# Nanobody replacements against a Burkholderia DUF1488 family protein

Target, a DUF1488 family protein from Burkholderia: MTKTSWEPAMSQGIEFVRKWDTTGDAVRFRVRVDGQDHDGRISHTALIFVSGQNPQTIDYGKAFSENLQKILEIVDWVIRRGAINPDGFWISERDVRRRP

Starting nanobody, numbered sequentially rather than by an antibody scheme: QVQLVESGGGLVQAGGTLKLSCAASGSIRPIIWSAWYRQAPGKQRELVASIDSDGNTNYADSVKGRFTISKDNAENTLYLRMNSLKPEDTAVYYCKARIYSGRVIRNYWGQGTQVTVSS

Modelled complex:
């Protein structure tokens, strides 16, 4: 139970585990949140926005790796708003733009 | 390895002002989110104010308009400016930081600094 409605629910720790499958429309990756693995996807359009790279030449796997800090910040935000679950989670460009 | 050290607490009369500081020791690392908590005797620890990596802030209703959280990324330091202090603000104040390092985000806590507001 969270203590108040404005106090964010927070993990004790978030660890990037690995990424795979950078093709299609997203990069698939795994994080470990308080010892529990969660699979996520970040859309290619979100990676273009996060990285500032040219959509015509971007290497999505490399953009992911080079922007890992920012991606984990977004995962932290997804957790705080309660949007992570056992079936996985999705990060869209809209989520990146809305993140404070 | 990272240590957070609070300073700036003390005894102040009601209506007074204090500025708390929280310095992170060790290598400079990105602070993702940071906050001040407080715990009064016999009470549960409560979140007072927070600031994220983009500078967005949030405050408990009991301190809105009186307290201001801020940070200095170059000095790796978090601040809490407390105006119009009231006896009910008496508590041990703790800083907390979420720090990115080595593909991991972890929480760190300071040891606390006492603030006492006399009537």

All structures and binding changes described here are computed, not measured.

## Trial 1: Tyr100Asp

Tyr100, in the binder's CDR3, lies against Gln69 and Leu72 of a target helix and is replaced by aspartate. Predicted affinity decreases sharply, and the starting sequence remains the working design. The variant cannot be placed reliably on the target. A short, charged side chain is probably a poor substitute for a ring covering leucine.

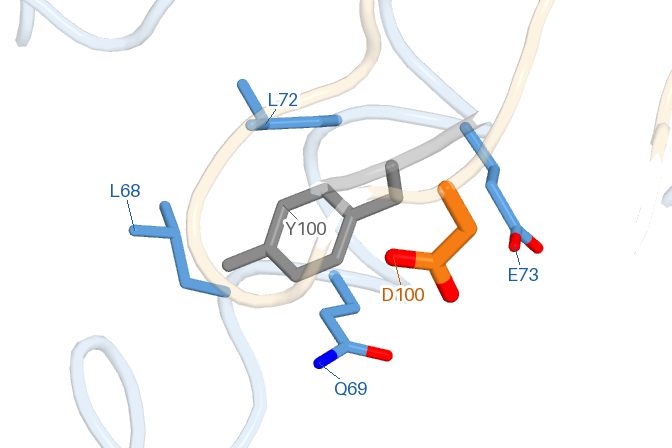
Tyr100Asp near target Leu68, Gln69, Leu72 and Glu73, with the old side chain gray, the new one orange and target residues blue. Throughout, dashed lines are the polar contacts of just the one model drawn; the description keeps to bonds found in a majority of the models.

## Trial 2: Ser53Asp and Tyr100Gln

Binder Ser53, in CDR2, hydrogen-bonds to target Glu73 and becomes aspartate, while Tyr100 gives up its ring for glutamine. The pair is computed to be highly unfavorable and is dropped. Again no dependable pose emerges. Repulsion between Asp53 and Glu73, loss of the aromatic surface, or both could be responsible.

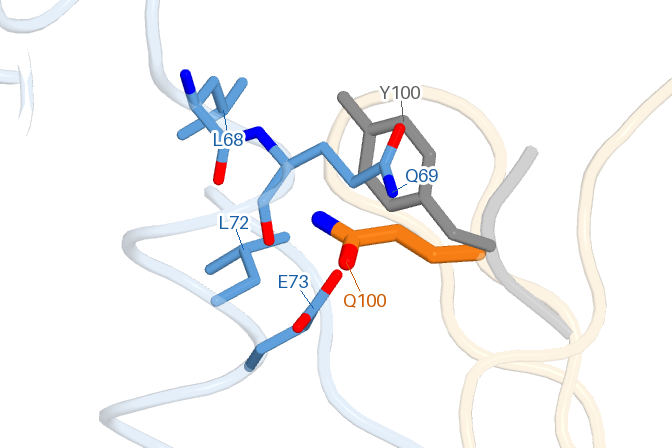
Tyr100Gln, laid onto the earlier design's pose, near target Leu68, Gln69, Leu72 and Glu73.

## Trial 3: Arg29Asp and Asp52Phe

The binder's Arg29 (CDR1) has no lasting contact with the target, and its Asp52 (CDR2) only grazes target Pro100. With aspartate and phenylalanine in their places, the modelled interaction gets much weaker, so neither is kept. The pose is uncertain, and the sparse original contacts do not explain the loss.

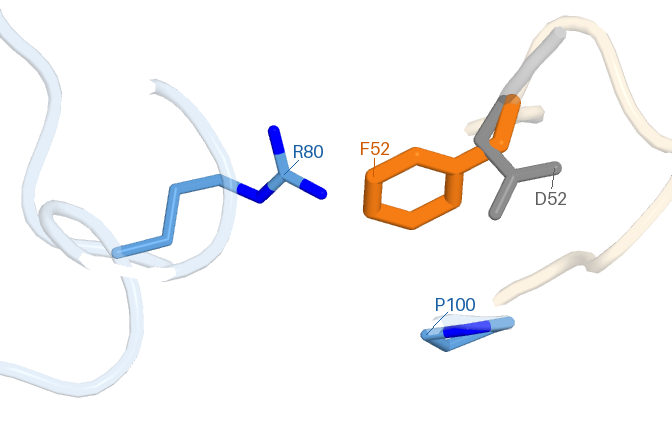
Asp52Phe, laid onto the earlier design's pose, near target Arg80 and Pro100.

## Trial 4: Tyr100Trp and Gly102Asn

Binder Tyr100, over target Gln69 and Leu72, is enlarged to tryptophan, and nearby Gly102, which has no regular target partner, becomes asparagine. Predicted affinity increases, making this the working design.

Trp100 reaches target Leu68 as well as Gln69 and Leu72, whereas Asn102 finds no partner. Binder Asn107 gains packing and a backbone hydrogen bond with target Gln12. Binder Pro30, Ser53 and Asp54 lose interactions with target Gln69, Glu73 and Arg99, respectively. Broader coverage of the helix by the indole is a plausible cause, consistent with the polar variants at position 100, although a contribution from Asn102 cannot be excluded.

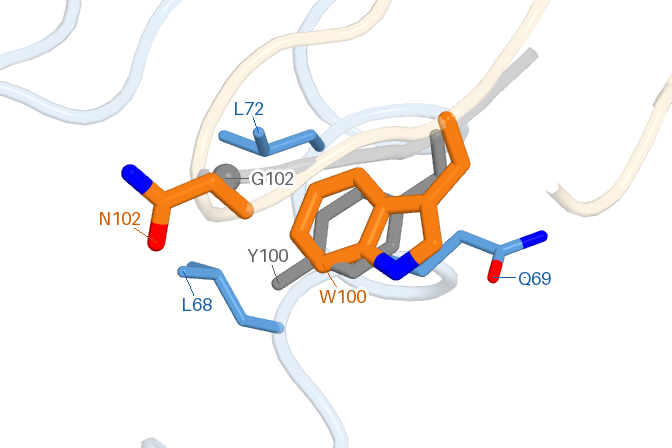
Tyr100Trp and Gly102Asn, with target Leu68, Gln69 and Leu72.

## Trial 5: Asn107Tyr

Asn107, in the binder's CDR3, hydrogen-bonds to the backbone of target Ser11 and Gln12 and rests against Gln12. The tyrosine variant is expected to be a far weaker binder and is set aside.

Tyr107 keeps the Gln12 contacts, touches target Gly13, Asp76 and Arg80, and hydrogen-bonds to Asp76, but the Ser11 bond disappears. The pose also moves, separating binder Trp33 from target Pro8 and Met10 and breaking the hydrogen bond from binder Tyr37 to target Glu7. The ring seems to win its local contacts at the expense of the wider fit.

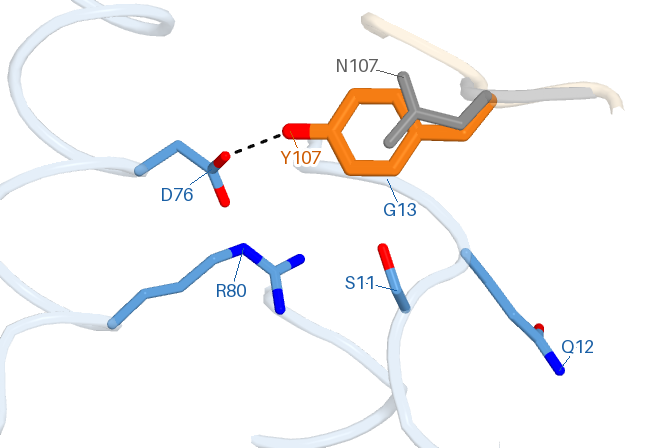
Asn107Tyr, with the old binder laid onto the new pose, near target Ser11, Gln12, Gly13, Asp76 and Arg80.

## Trial 6: Ile32Leu

Binder Ile32, in CDR1, sits against Gln69 and Glu73 of the target helix. Its replacement by leucine is computed to be favorable and joins the working design. Leu32 touches the same residues, so the contacts alone do not account for the gain. Moving the branch away from the backbone may improve the fit against their aliphatic portions.

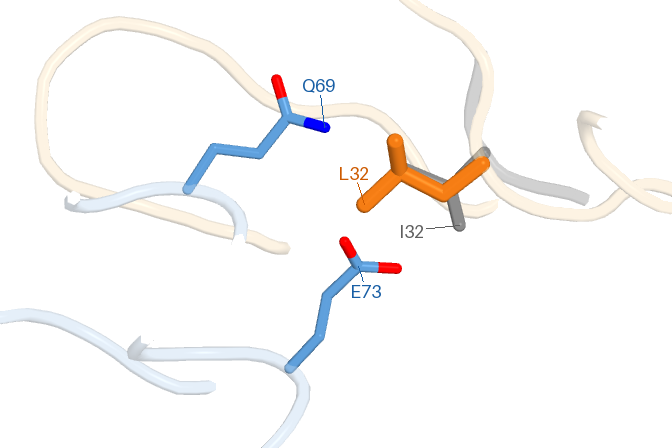
Ile32Leu beside target Gln69 and Glu73.

## Trial 7: Ile105Leu

Ile105, in the binder's CDR3, forms a backbone hydrogen bond with Ile14 of a target strand, and its side chain meets Ile14, Leu72 and Glu73. Leucine here brings a large decrease in predicted affinity, and isoleucine stays. Leu105 retains the hydrogen bond and the helix contacts but no longer packs against Ile14. Isoleucine's β-branched shape, which suits extended backbones, probably fits this strand better.

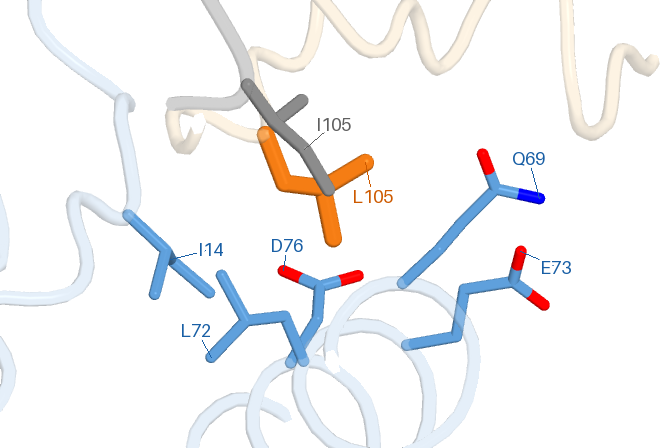
Ile105Leu among target Ile14, Gln69, Leu72, Glu73 and Asp76.

## Trial 8: Tyr59His and Arg106Tyr

Binder Tyr59 (CDR2) brushes target Trp6, and binder Arg106 (CDR3) lightly contacts target Gln12 and Gly13. They become histidine and tyrosine. The modelled interaction gets substantially weaker, leaving the working design unchanged.

His59 loses touch with the target, while Tyr106 settles against target Met10 and Gln12. The pose shifts and CDR3 gains other contacts, but binder Trp33 and Tyr37 lose their hold on target Glu7, Pro8 and Met10. The resemblance to trial 5 suggests that a ring here displaces the binder, though Tyr106 is not tested alone.

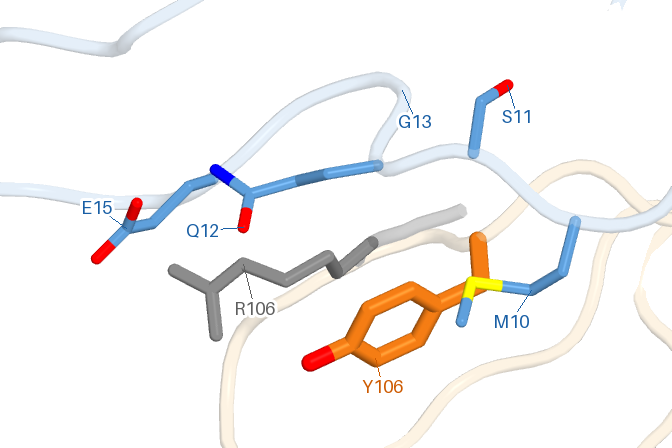
Arg106Tyr near target Met10, Ser11, Gln12, Gly13 and Glu15.

## Trial 9: Pro30Lys and Arg103Lys

Binder Pro30 (CDR1) now only skims target Gln69, while binder Arg103 (CDR3) lies against target Phe16 and pairs with its backbone. Both become lysine. The result is expected to be a stronger binder and becomes the working design. Each lysine keeps its predecessor's contacts, and binder Ile105 loses its packing against target Glu73. These observations neither explain the gain nor show which replacement supplies it.

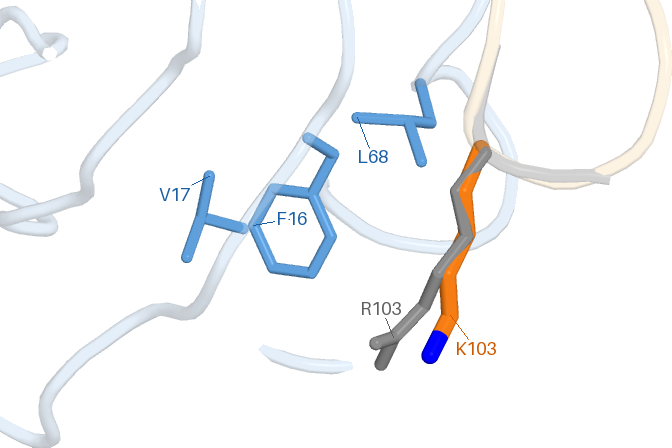
Arg103Lys near target Phe16, Val17 and Leu68.

## Trial 10: Ile105Thr and Asn107Thr

Threonine replaces both binder Ile105, which contacts target Ile14, and binder Asn107, which engages target Ser11 and Gln12. Predicted affinity decreases greatly, and the pair is discarded.

Thr107 preserves the asparagine's contacts, and binder Arg98 gains a salt bridge to target Glu73. Thr105 keeps its backbone bond but, like Leu105, loses packing against Ile14. That shared loss is the likeliest cause, and it suggests that β-branching without enough nonpolar bulk is insufficient.

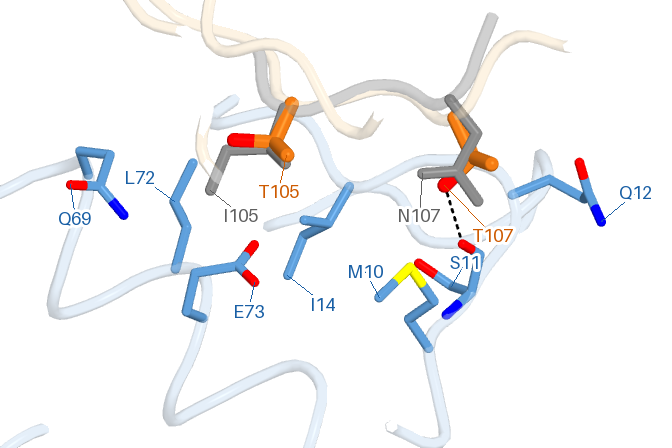
Ile105Thr and Asn107Thr, with target Met10, Ser11, Gln12, Ile14, Gln69, Leu72 and Glu73.

## Trial 11: Arg106Gly

Binder Arg106, in marginal contact with target Gln12, Gly13 and Glu15, loses its side chain. The replacement is computed to be unfavorable and is not retained. Gly106 stays near Gln12 and Gly13 but no longer reaches Glu15. Added backbone flexibility, or the loss of a positive charge near that glutamate, may be the reason.

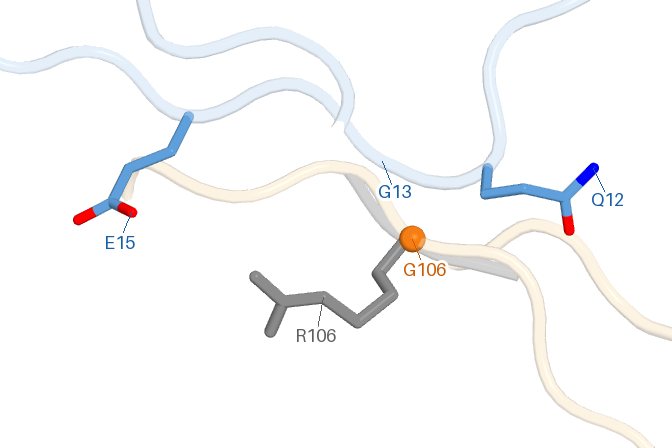
Arg106Gly near target Gln12, Gly13 and Glu15.

## Trial 12: Tyr59Met and Arg106Lys

Binder Tyr59, at the edge of target Trp6, becomes methionine, and binder Arg106, beside target Gln12, Gly13 and Glu15, becomes lysine. Predicted affinity is essentially unchanged, and the working design stands. Met59 still grazes Trp6, and Lys106 grazes Gln12 and Gly13. Since lysine also lacks the Glu15 contact, a long, positive side chain seems to matter more than that particular touch.

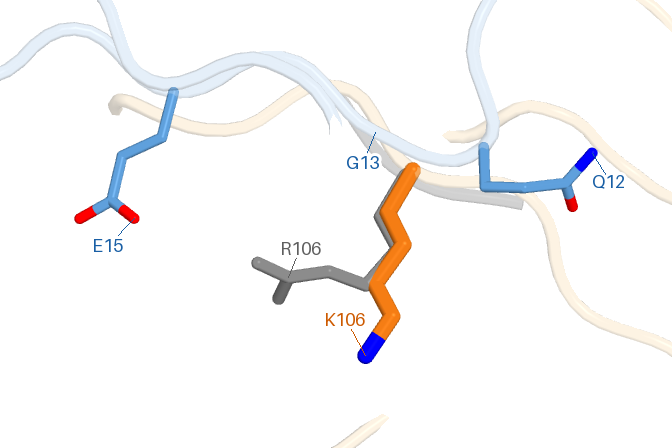
Arg106Lys near target Gln12, Gly13 and Glu15.

## Trial 13: Tyr59Leu

Binder Tyr59, with its slight contact to target Trp6, is replaced on its own by leucine. The modelled interaction stays about the same, and tyrosine is kept. Leu59 makes a similarly faint contact, suggesting that the ring contributes little.

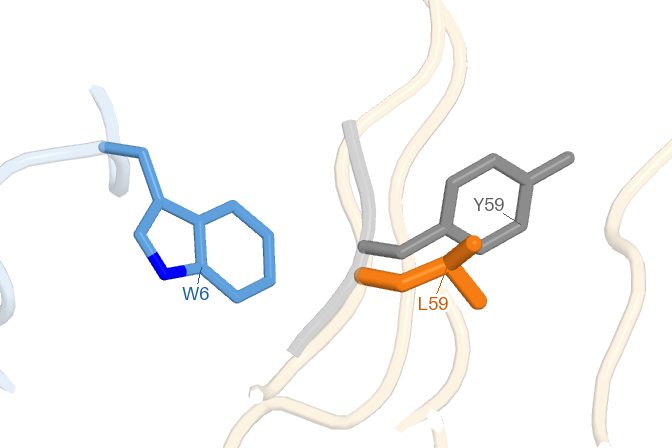
Tyr59Leu beside target Trp6.

## Trial 14: Trp33Tyr and Lys103Tyr

Binder Trp33 (CDR1) covers target Pro8 and Met10, and binder Lys103 engages target Phe16. With tyrosine at both positions, the variant is expected to be a much weaker binder and is not carried forward.

Both tyrosines retain the earlier contacts. Tyr103 also reaches target Leu68, while binder Trp100 loses it. Competition for Leu68 or thinner coverage by the smaller ring at position 33 could explain the result.

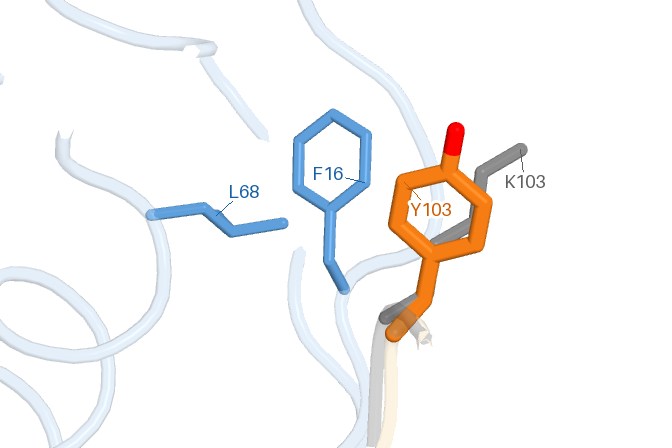
Lys103Tyr near target Phe16 and Leu68.

## Trial 15: Leu32Gln and Tyr59Phe

Binder Leu32, against target Gln69 and Glu73, becomes glutamine, and binder Tyr59, bordering target Trp6, becomes phenylalanine. The combination is computed to be strongly unfavorable, so both original residues remain.

Gln32 still touches Gln69 but trades packing against Glu73 for a hydrogen bond. Binder Arg98 and Ile105 gain helix contacts, while Trp100 loses target Leu68. Phe59 grazes Trp6 as before, and that position tolerates leucine, so the polar residue at 32 is the more probable cause.

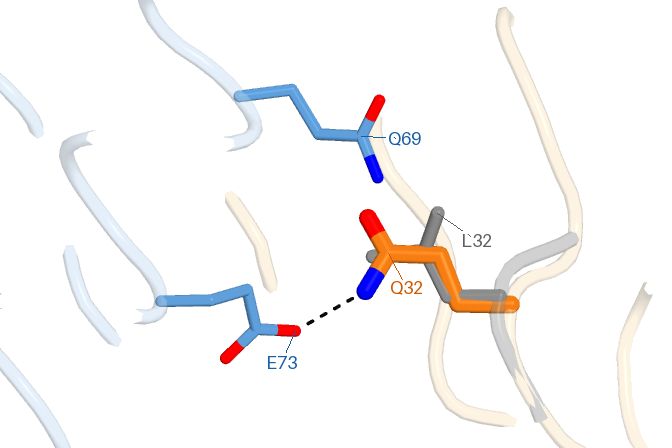
Leu32Gln beside target Gln69 and Glu73.

## Trial 16: Asn58Asp and Tyr59Thr

In the binder's CDR2, Asn58 rests against target Trp6, which Tyr59 touches only lightly. Changing them to aspartate and threonine decreases predicted affinity, and neither is adopted. Both positions lose consistent contact with the target, although binder Asn107 gains a hydrogen bond to target Gln12. Reduced coverage of Trp6 is a likely explanation, perhaps because a charged aspartate prefers solvent.

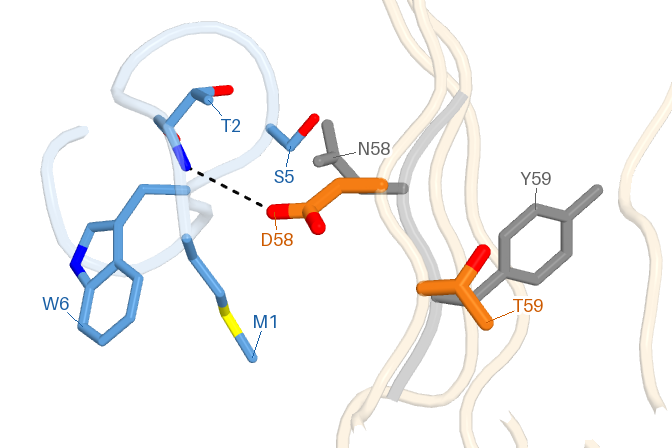
Asn58Asp and Tyr59Thr near target Met1, Thr2, Ser5 and Trp6.

## The resulting design and the target's preferences

The best design carries Pro30Lys, Ile32Leu, Tyr100Trp, Gly102Asn and Arg103Lys. Its interface is modelled with confidence, and its predicted affinity is far higher than that of the starting nanobody.

Final sequence: QVQLVESGGGLVQAGGTLKLSCAASGSIRKILWSAWYRQAPGKQRELVASIDSDGNTNYADSVKGRFTISKDNAENTLYLRMNSLKPEDTAVYYCKARIWSNKVIRNYWGQGTQVTVSS

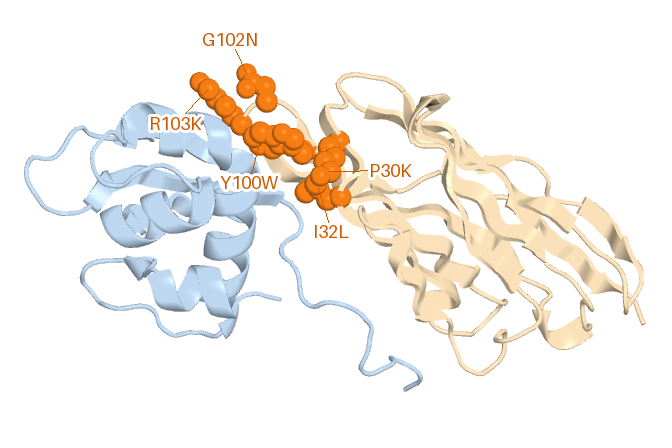
The final complex, with the target pale blue, the binder pale orange and side chains that differ from the start as orange spheres.

Along the target's Gln12 to Phe16 segment, the predictions favor backbone pairing through binder positions 103, 105 and 107. The best design uses lysine against Phe16, isoleucine against Ile14 and a compact asparagine beside Ser11 and Gln12, with arginine or lysine suiting position 106. On the target helix, they favor a large aromatic at binder position 100, over Leu68 and Gln69, and leucine at 32, against Gln69 and Glu73.

The target's N-terminal loop is held by binder Trp33 at Pro8 and Met10, Tyr37 at Glu7, and Leu47, Ser50 and Asn58 around Trp6. Binder Arg98 links that loop to the helix through target Met10, Ser11 and a salt bridge with Asp76, although no trial varies it.

The predictions disfavor aspartate at binder position 100, leucine at 105, glycine at 106 and tyrosine at 107. Paired trials also caution against glutamine at 32 or 100, aspartate at 58, threonine at 105 and tyrosine at 106. Added contacts are not enough when they come with a looser modelled grip on the loop or on Ile14.